The binder covered a surface of the target, the UPF0235 protein KDD68_10000 from a Bdellovibrionales bacterium, made up largely of loops, bordered by strands and the start of a helix.

Target sequence: MSLKKSYLNFVKGELRLSLYVQPNASKTSFAGEFDGALKLKVHAPPVEGKANEEIIRFLAKYLGIPKSRITIDKGSASRKKLVVIGGDGLEGIAGKLQLY

Starting sequence of the 93-residue minibinder: MTLILNDDYTATIIDEDGKVYEITYTFVDPDDLSGISYVPKEYEAALRFAQNDEFYDDAFVWRLDGKIILKSVDEDDEDPDDYFAFDEYLTLR

In silico complex, binder last:
Amino acid sequence: MSLKKSYLNFVKGELRLSLYVQPNASKTSFAGEFDGALKLKVHAPPVEGKANEEIIRFLAKYLGIPKSRITIDKGSASRKKLVVIGGDGLEGIAGKLQLY
Amino acid sequence: MTLILNDDYTATIIDEDGKVYEITYTFVDPDDLSGISYVPKEYEAALRFAQNDEFYDDAFVWRLDGKIILKSVDEDDEDPDDYFAFDEYLTLR
Repeated sequence: MSLKKSYLNFVKGELRLSLYVQPNASKTSFAGEFDGALKLKVHAPPVEGKANEEIIRFLAKYLGIPKSRITIDKGSASRKKLVVIGGDGLEGIAGKLQLY
Repeated sequence: MTLILNDDYTATIIDEDGKVYEITYTFVDPDDLSGISYVPKEYEAALRFAQNDEFYDDAFVWRLDGKIILKSVDEDDEDPDDYFAFDEYLTLR
């Protein structure tokens, strides 16, 4: 199964996920596609460190993988964030992220 | 979690562990925002929050029972209950 969504790419053996982040949500949830990214409503204040913690927590739970496999590019200070997922089973992980 | 809006256009957030985050804000005219799907009746201001001189989020702000409520401005969010409440409010400096 090839990637069907612009917000997912395999690069250098890693899966890269483009997120569009809306902070201040009452709960963290996927909210469809926006501007070529997967929109994520995030239950966190508008502070990068708190938002990033919640994004990693949510994705790890949703994907069923350890938080250590998930990193966020620290140079991403805008609403668009680049998430990098490493390790095994990336095709299955990509499949879970293409249901939205 | 505590939010302090300072008169010098900085905002301080203090988490449950006592960690301190510094961000900035400016007042925004809601009429200059396009594509808004929901405007809370209760809002007292619209603020643009930024970190490191970069845009992060526009939000409607109001007070409720000693808490500060932030609801992000969003084109496709029609849920009036989709907001964040700071559990504790400290006085403005």

On the target, one loop ran from P23 to K27, another from H43 to V47, and a third from S76 to R79, with the basic residues K39, K41 and K50 nearby. Each mutant of the binder was compared with the current lead, initially the starting design. All structures and effects came from computational prediction rather than measurement.

## Mutant 1: M1K+Y21L

The binder's M1 rested on target P45, and its Y21 lay against target V47 and K50. Predicted affinity decreased with M1K+Y21L. No reliable complex emerged, so the new contacts were unknown. A charge beside the proline or the loss of the aromatic ring could have been responsible.

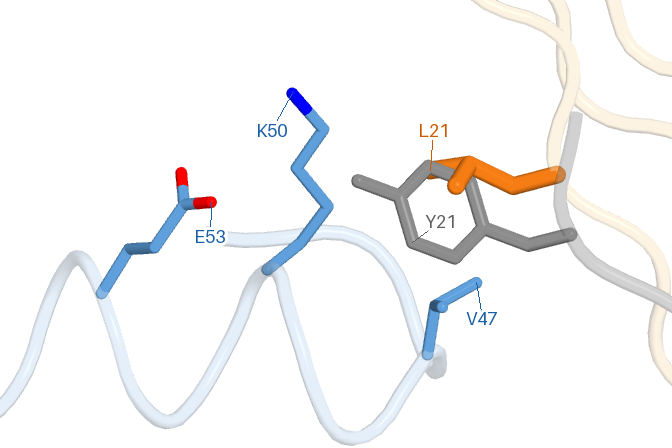
Y21L is shown near target V47, K50 and E53, with the old side chain gray, the new one orange and target residues blue. Here and below, any dashes link polar atoms that lie close in one sampled model; the text goes by what most predictions agree on, which may be fewer bonds.

## Mutant 2: Y56H+S72Y

Binder Y56 touched target P23 and P46 and made a backbone hydrogen bond to R79, while binder S72 touched target Q22 and hydrogen-bonded to N24 and the P23 backbone. Together, the mutations left predicted affinity essentially unchanged. H56 kept only the backbone bond, and Y72 lay against target Q22 and P23 and bonded to R79. Gains and losses may have cancelled.

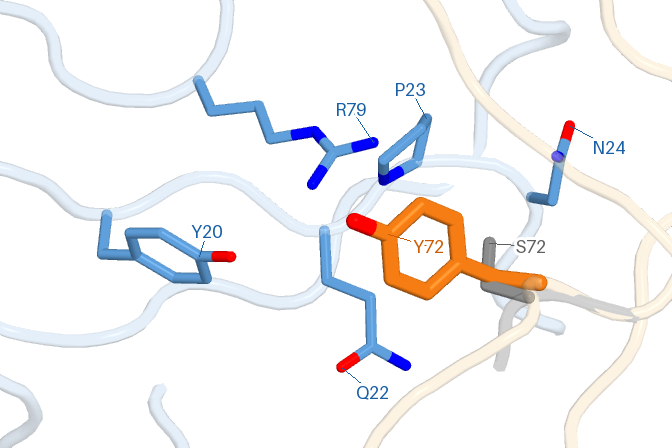
S72Y is shown with target Y20, Q22, P23, N24 and R79.

## Mutant 3: D15Q+Y83T

Binder D15 formed a salt bridge with target K50, whereas binder Y83 only grazed the target's N24–S26 stretch. This pair lowered predicted affinity, and the binder could not be placed with confidence. Neutral glutamine cannot make a salt bridge, a plausible cost, although Y83T may also have contributed.

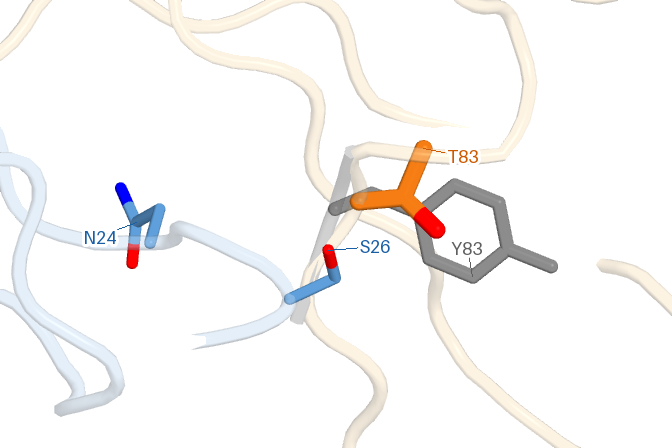
Y83T is shown with target N24 and S26.

## Mutant 4: E54D+Y56V

Both mutations fell in one binder loop, where E54 touched target A77, and Y56 met target P23, P46 and the R79 side of the site through a backbone bond. Predicted affinity increased, and the mutant became the current lead. D54 still touched target A77, V56 retained P46, and binder D74 gained a hydrogen bond to target Q22. Smaller side chains may have let the loop settle better, but neither mutation could be credited alone.

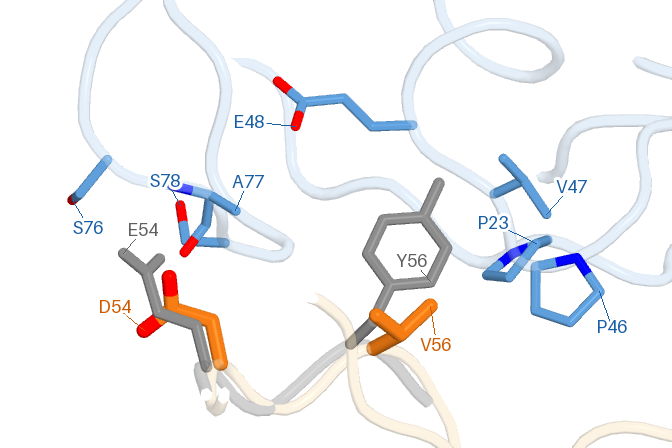
E54D and Y56V are shown with target P23, P46–E48 and S76–S78.

## Mutant 5: F49R

On a binder strand, F49 sat against target P46. Arginine here brought a decrease in predicted affinity. R49 still touched the proline and bonded to its backbone, but binder I13 lost target P45 and P46, and binder Q51 lost its bond to the target's E48 backbone. A flexible, charged side chain probably suited this nonpolar patch less well than a flat ring.

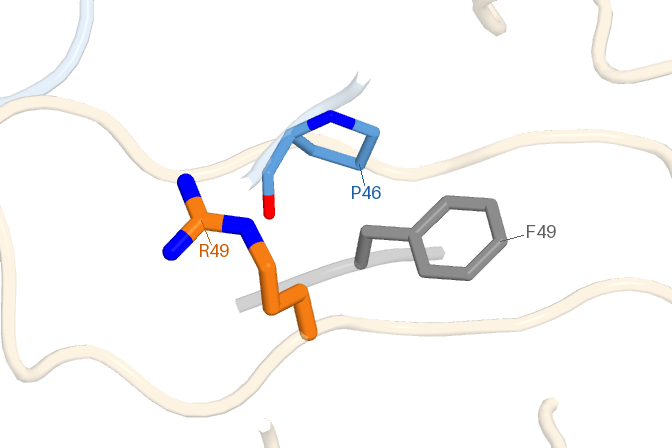
F49R is shown beside target P46.

## Mutant 6: D15H+Y21A

Binder D15 paired with the charge of target K50, and binder Y21 covered both that lysine and V47. Predicted affinity decreased sharply when both were replaced. Without a dependable model of the complex, the likeliest explanation was that K50 had lost its acidic partner and its aromatic cover at once.

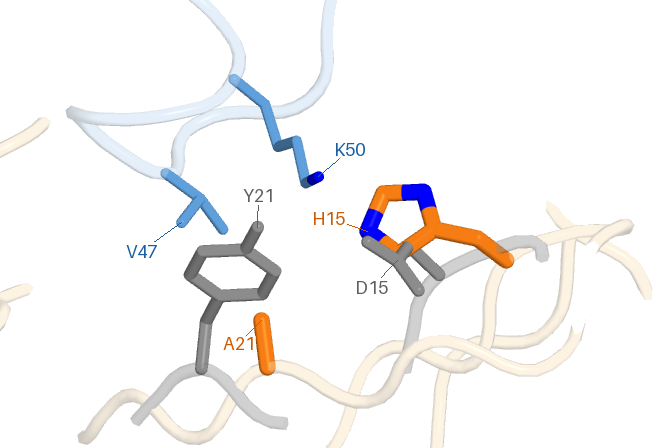
D15H and Y21A are shown with target V47 and K50.

## Mutant 7: A59P+S72Y

Binder A59 made only marginal contact with target N24, and binder S72 touched target Q22 and bonded to the P23 backbone. The result was a large decrease in predicted affinity, with no trustworthy docking arrangement. Tyrosine had been tolerated at 72 in mutant 2, albeit in another background, so suspicion fell on the proline, which lacks the backbone NH used in strand pairing.

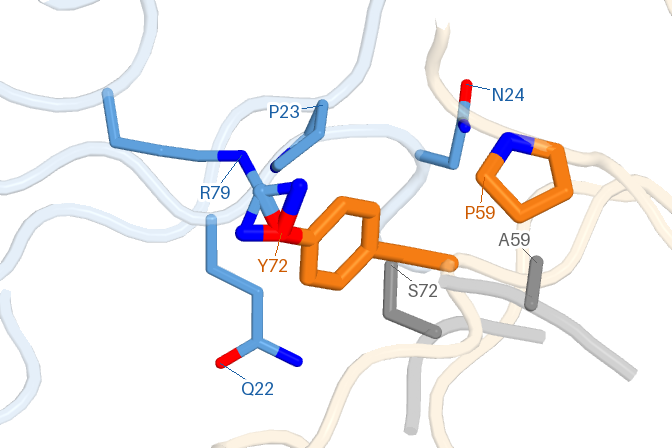
A59P and S72Y are shown with target Q22, P23, N24 and R79.

## Mutant 8: D54V+L70H

Binder D54 lay against target A77, while binder L70 reached both target N24 and P46. With valine and histidine in their places, predicted affinity fell steeply, and the binding geometry was left uncertain. A polar ring may have fitted poorly between the two target loops, though D54V could have shared the blame.

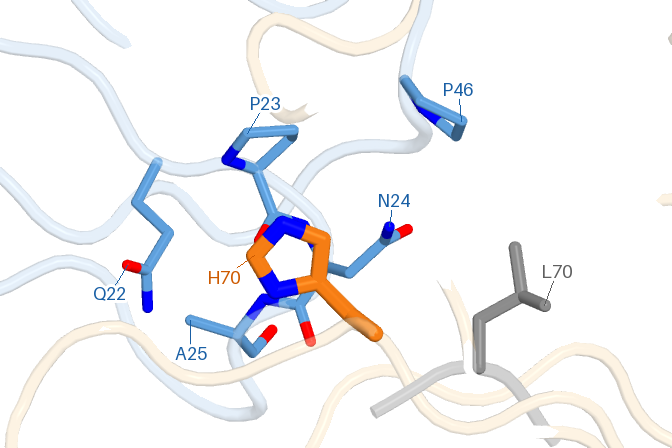
L70H, overlaid on the earlier design's pose, is shown with target Q22–A25 and P46.

## Mutant 9: F84I+F86L

Binder F84 made a backbone-to-backbone hydrogen bond with target N24 and touched N24, H43, A44 and P45; binder F86 also leaned on target P45. Exchanging both rings for branched aliphatic groups greatly decreased predicted affinity. No convincing complex was obtained. Since both replacements were hydrophobic, shape or reach was probably what they lacked.

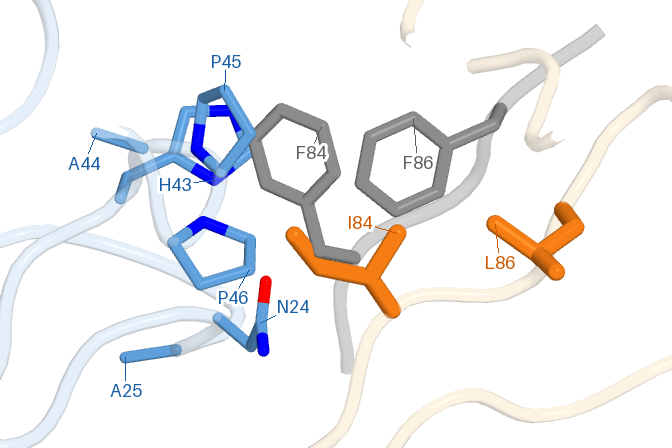
F84I and F86L are shown with target N24, A25 and H43–P46.

## Mutant 10: L70I

This mutation moved the branch point of binder L70, which contacted target N24 and P46. Predicted affinity decreased. I70 touched only N24, binder F49 lost target P46, and binder I13 lost target P46 and V47. Branching nearer the backbone apparently disturbed the fit of several residues around this target loop.

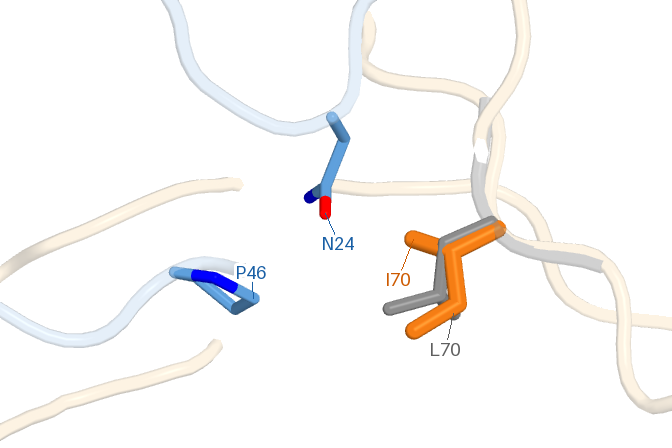
L70I is shown with target N24 and P46.

## Mutant 11: V56A+E75H

Binder V56 rested on target P46, and binder E75 just brushed target F34. There was no appreciable change in predicted affinity, and the current lead was kept. A56 still reached the proline, whereas H75 found no consistent partner. A new salt bridge from binder D76 to target K39 may have offset nonpolar contacts lost by binder I13 and L70.

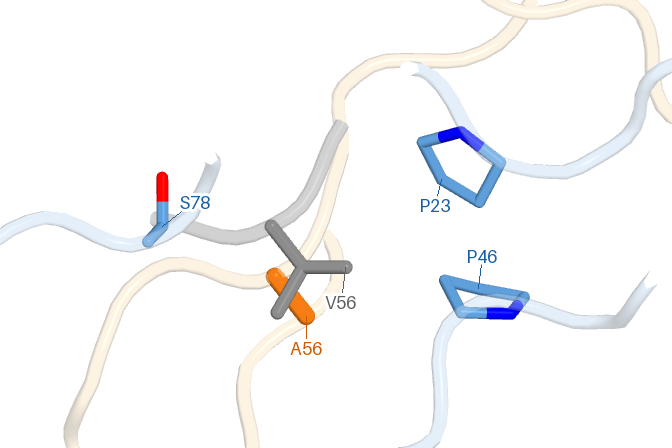
V56A is shown with target P23, P46 and S78.

## Mutant 12: D57H+F86Q

Binder D57 touched target P23 and hydrogen-bonded to N24, while binder F86 covered target P45. A large decrease in predicted affinity followed. H57 kept P23 but lost the hydrogen bond, and Q86 scarcely reached P45. Replacing the proline's aromatic partner with a polar amide was a plausible cause, though histidine's bulk might also have mattered.

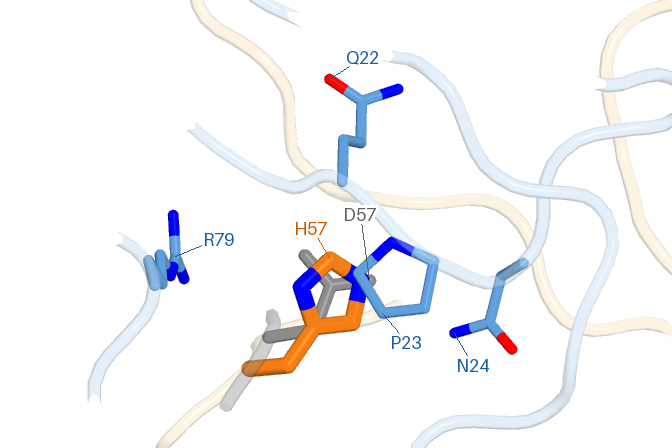
D57H is shown with target Q22, P23, N24 and R79.

## Mutant 13: L70N

Asparagine replaced binder L70, the leucine lying against target N24 and P46. This single mutation decreased predicted affinity drastically and left the binder's placement unresolved. Asparagine resembles leucine in outline but is polar. Taken with the histidine and isoleucine mutants, this suggested that the position needed both leucine's hydrophobicity and its shape.

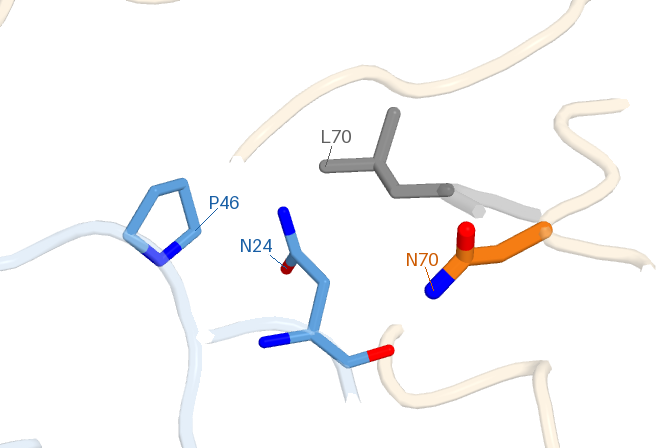
L70N, overlaid on the earlier design's pose, is shown with target N24 and P46.

## Mutant 14: F84M

Binder F84 spanned target N24 and H43–P45, with its backbone bonded to that of N24. Methionine increased predicted affinity and was carried forward. M84 preserved all these contacts. Elsewhere, binder S72 bonded to target N24, and target R79 gained a backbone hydrogen bond from binder V73 and a salt bridge with binder D74. A long, flexible side chain may have filled the site while letting the neighboring polar groups align.

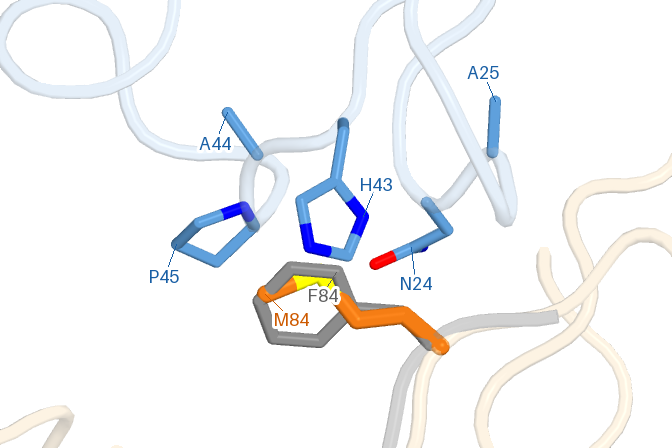
F84M is shown with target N24, A25 and H43–P45.

## Mutant 15: I13V+D57V

Binder I13 touched target P45 and V47; binder D57 now touched target P23 and P46 and formed a salt bridge with R79. Predicted affinity rose with the two valines, making this the current lead. Both kept their predecessors' packing partners, and binder F55 gained target P46 and V47. Although the salt bridge disappeared, a nonpolar residue at 57 plausibly suited the two prolines better. The share due to I13V remained unknown.

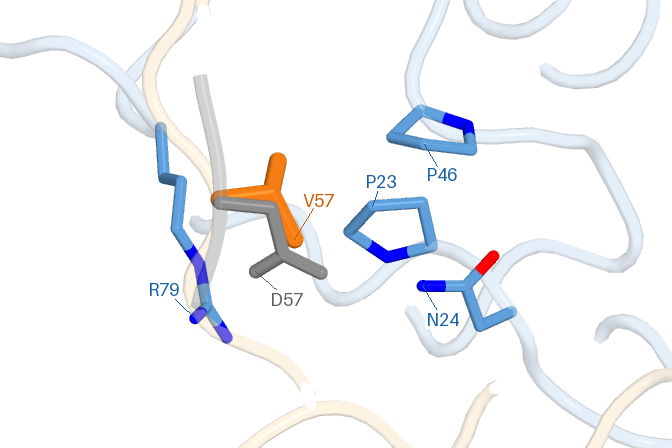
D57V is shown with target P23, N24, P46 and R79.

## Mutant 16: S37K+S72T

Binder S37 had no regular contact with the target, whereas binder S72 touched target Q22 and bonded to N24 and the P23 backbone. The pair gave an increase in predicted affinity and was adopted. K37 stayed clear of the target, and T72 kept the serine's interactions. Binder F55 gained target V21, and the backbones of binder F55 and V56 bonded to those of target S76 and A77, respectively. Threonine, which retains the hydroxyl and favors strands, may have steadied this region, though an indirect effect of K37 was possible.

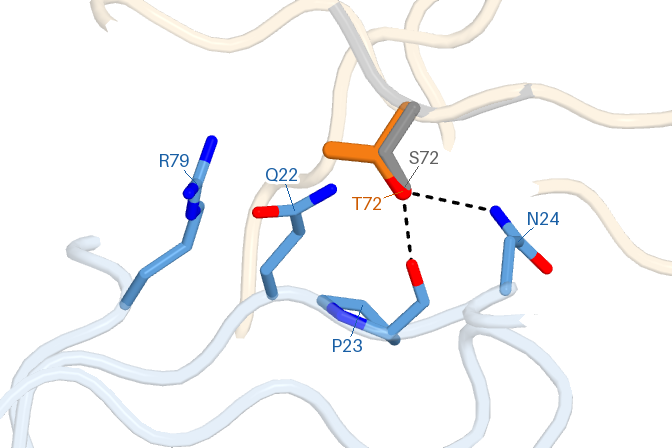
S72T is shown with target Q22, P23, N24 and R79.

## Mutant 17: F49Y+Y83N

Binder F49 lay on target P46, and binder Y83 skimmed target N24–S26. Predicted affinity decreased for this combination. The new residues made much the same contacts as the old, but the backbone bonds to target S76 and A77 were lost. That loss may have been the cost, although the local contacts did not explain why it occurred.

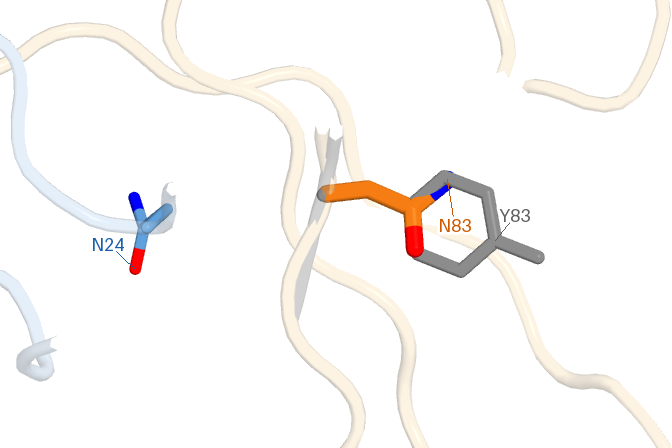
Y83N is shown beside target N24.

## Mutant 18: D76G+Y83M

Both binder residues were peripheral, with D76 lightly touching target F34 and K39, and Y83 the target's N24–S26 stretch. Their replacement decreased predicted affinity substantially. G76 made no lasting contact, and M83 gained a backbone bond to target S26, but the bonds to target S76 and A77 again vanished. Glycine may have loosened the binder's acidic loop, or Y83 may have supported the fold.

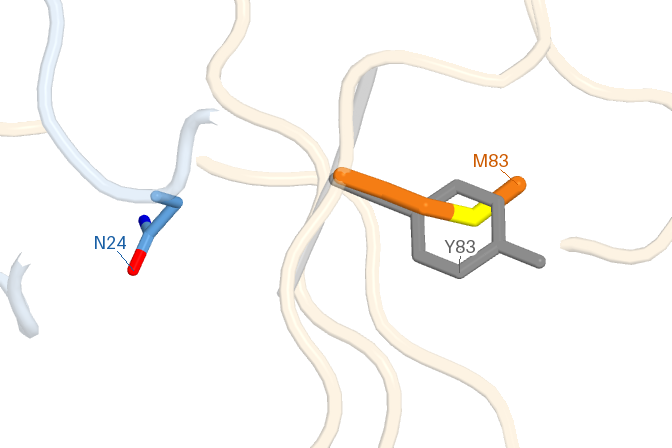
Y83M is shown beside target N24.

## Mutant 19: D74L+M84A

Binder D74 touched target Q22 and formed salt bridges with K39 and R79, while binder M84 contacted target N24, H43 and A44. Predicted affinity dropped markedly. L74 kept only Q22, and A84 kept N24 and its backbone bond but fell short of H43 and A44. Binder F55 also lost target V21, P46 and V47. The missing charge and the shortened side chain probably both contributed.

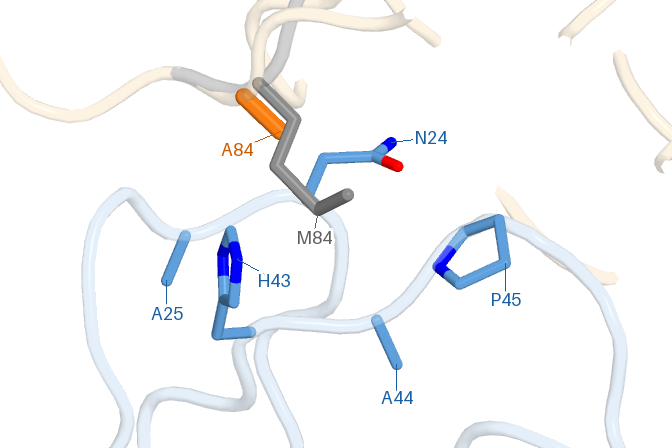
M84A is shown with target N24, A25 and H43–P45.

## What the predictions favored

The best design was mutant 16, carrying I13V+S37K+E54D+Y56V+D57V+S72T+F84M. Its interface was modelled with confidence, and its predicted affinity was far above that of the starting design.

Final sequence: MTLILNDDYTATVIDEDGKVYEITYTFVDPDDLSGIKYVPKEYEAALRFAQNDDFVVDAFVWRLDGKIILKTVDEDDEDPDDYMAFDEYLTLR

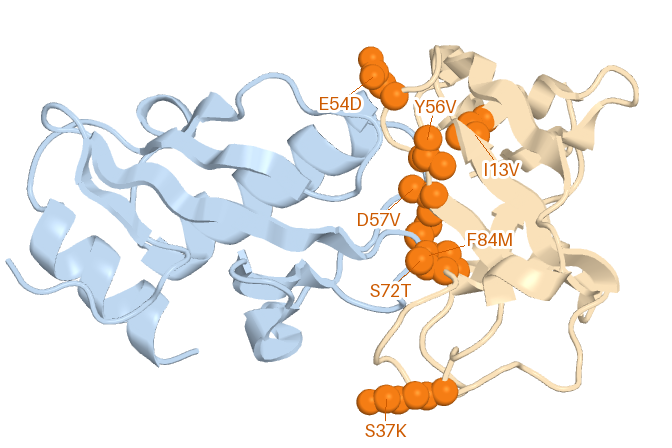
The final complex is shown with the target pale blue, the binder pale orange and the side chains that differ from the start as orange spheres.

The predictions favored closely fitted nonpolar cover for target P23 and P45–V47, supplied by binder V13, Y21, F49, V57, L70 and F86. Single mutations supported leucine at binder position 70, phenylalanine over arginine at 49, and methionine over phenylalanine at 84, against target N24, H43 and A44. Binder F55, never mutated, came to touch target V21, P46–E48, A51 and K81, while a small residue sufficed at 56.

Around this core, the favored design offered backbone hydrogen bonds to target N24, S76 and A77, and a small hydroxyl-bearing residue at 72 for the target's P23–N24 loop. Binder acids met the basic rim, D15 pairing with target K50, D74 with K39 and R79, and D77 and D82 with K41.

The predictions argued against polar residues at binder position 70 and a positive charge at 49. Less certainly, because the mutations came in pairs, they disfavored removing the acids at 15 and 74, replacing the aromatic residues at 21, 83 and 86, shortening 84, or putting proline in the strand at 59.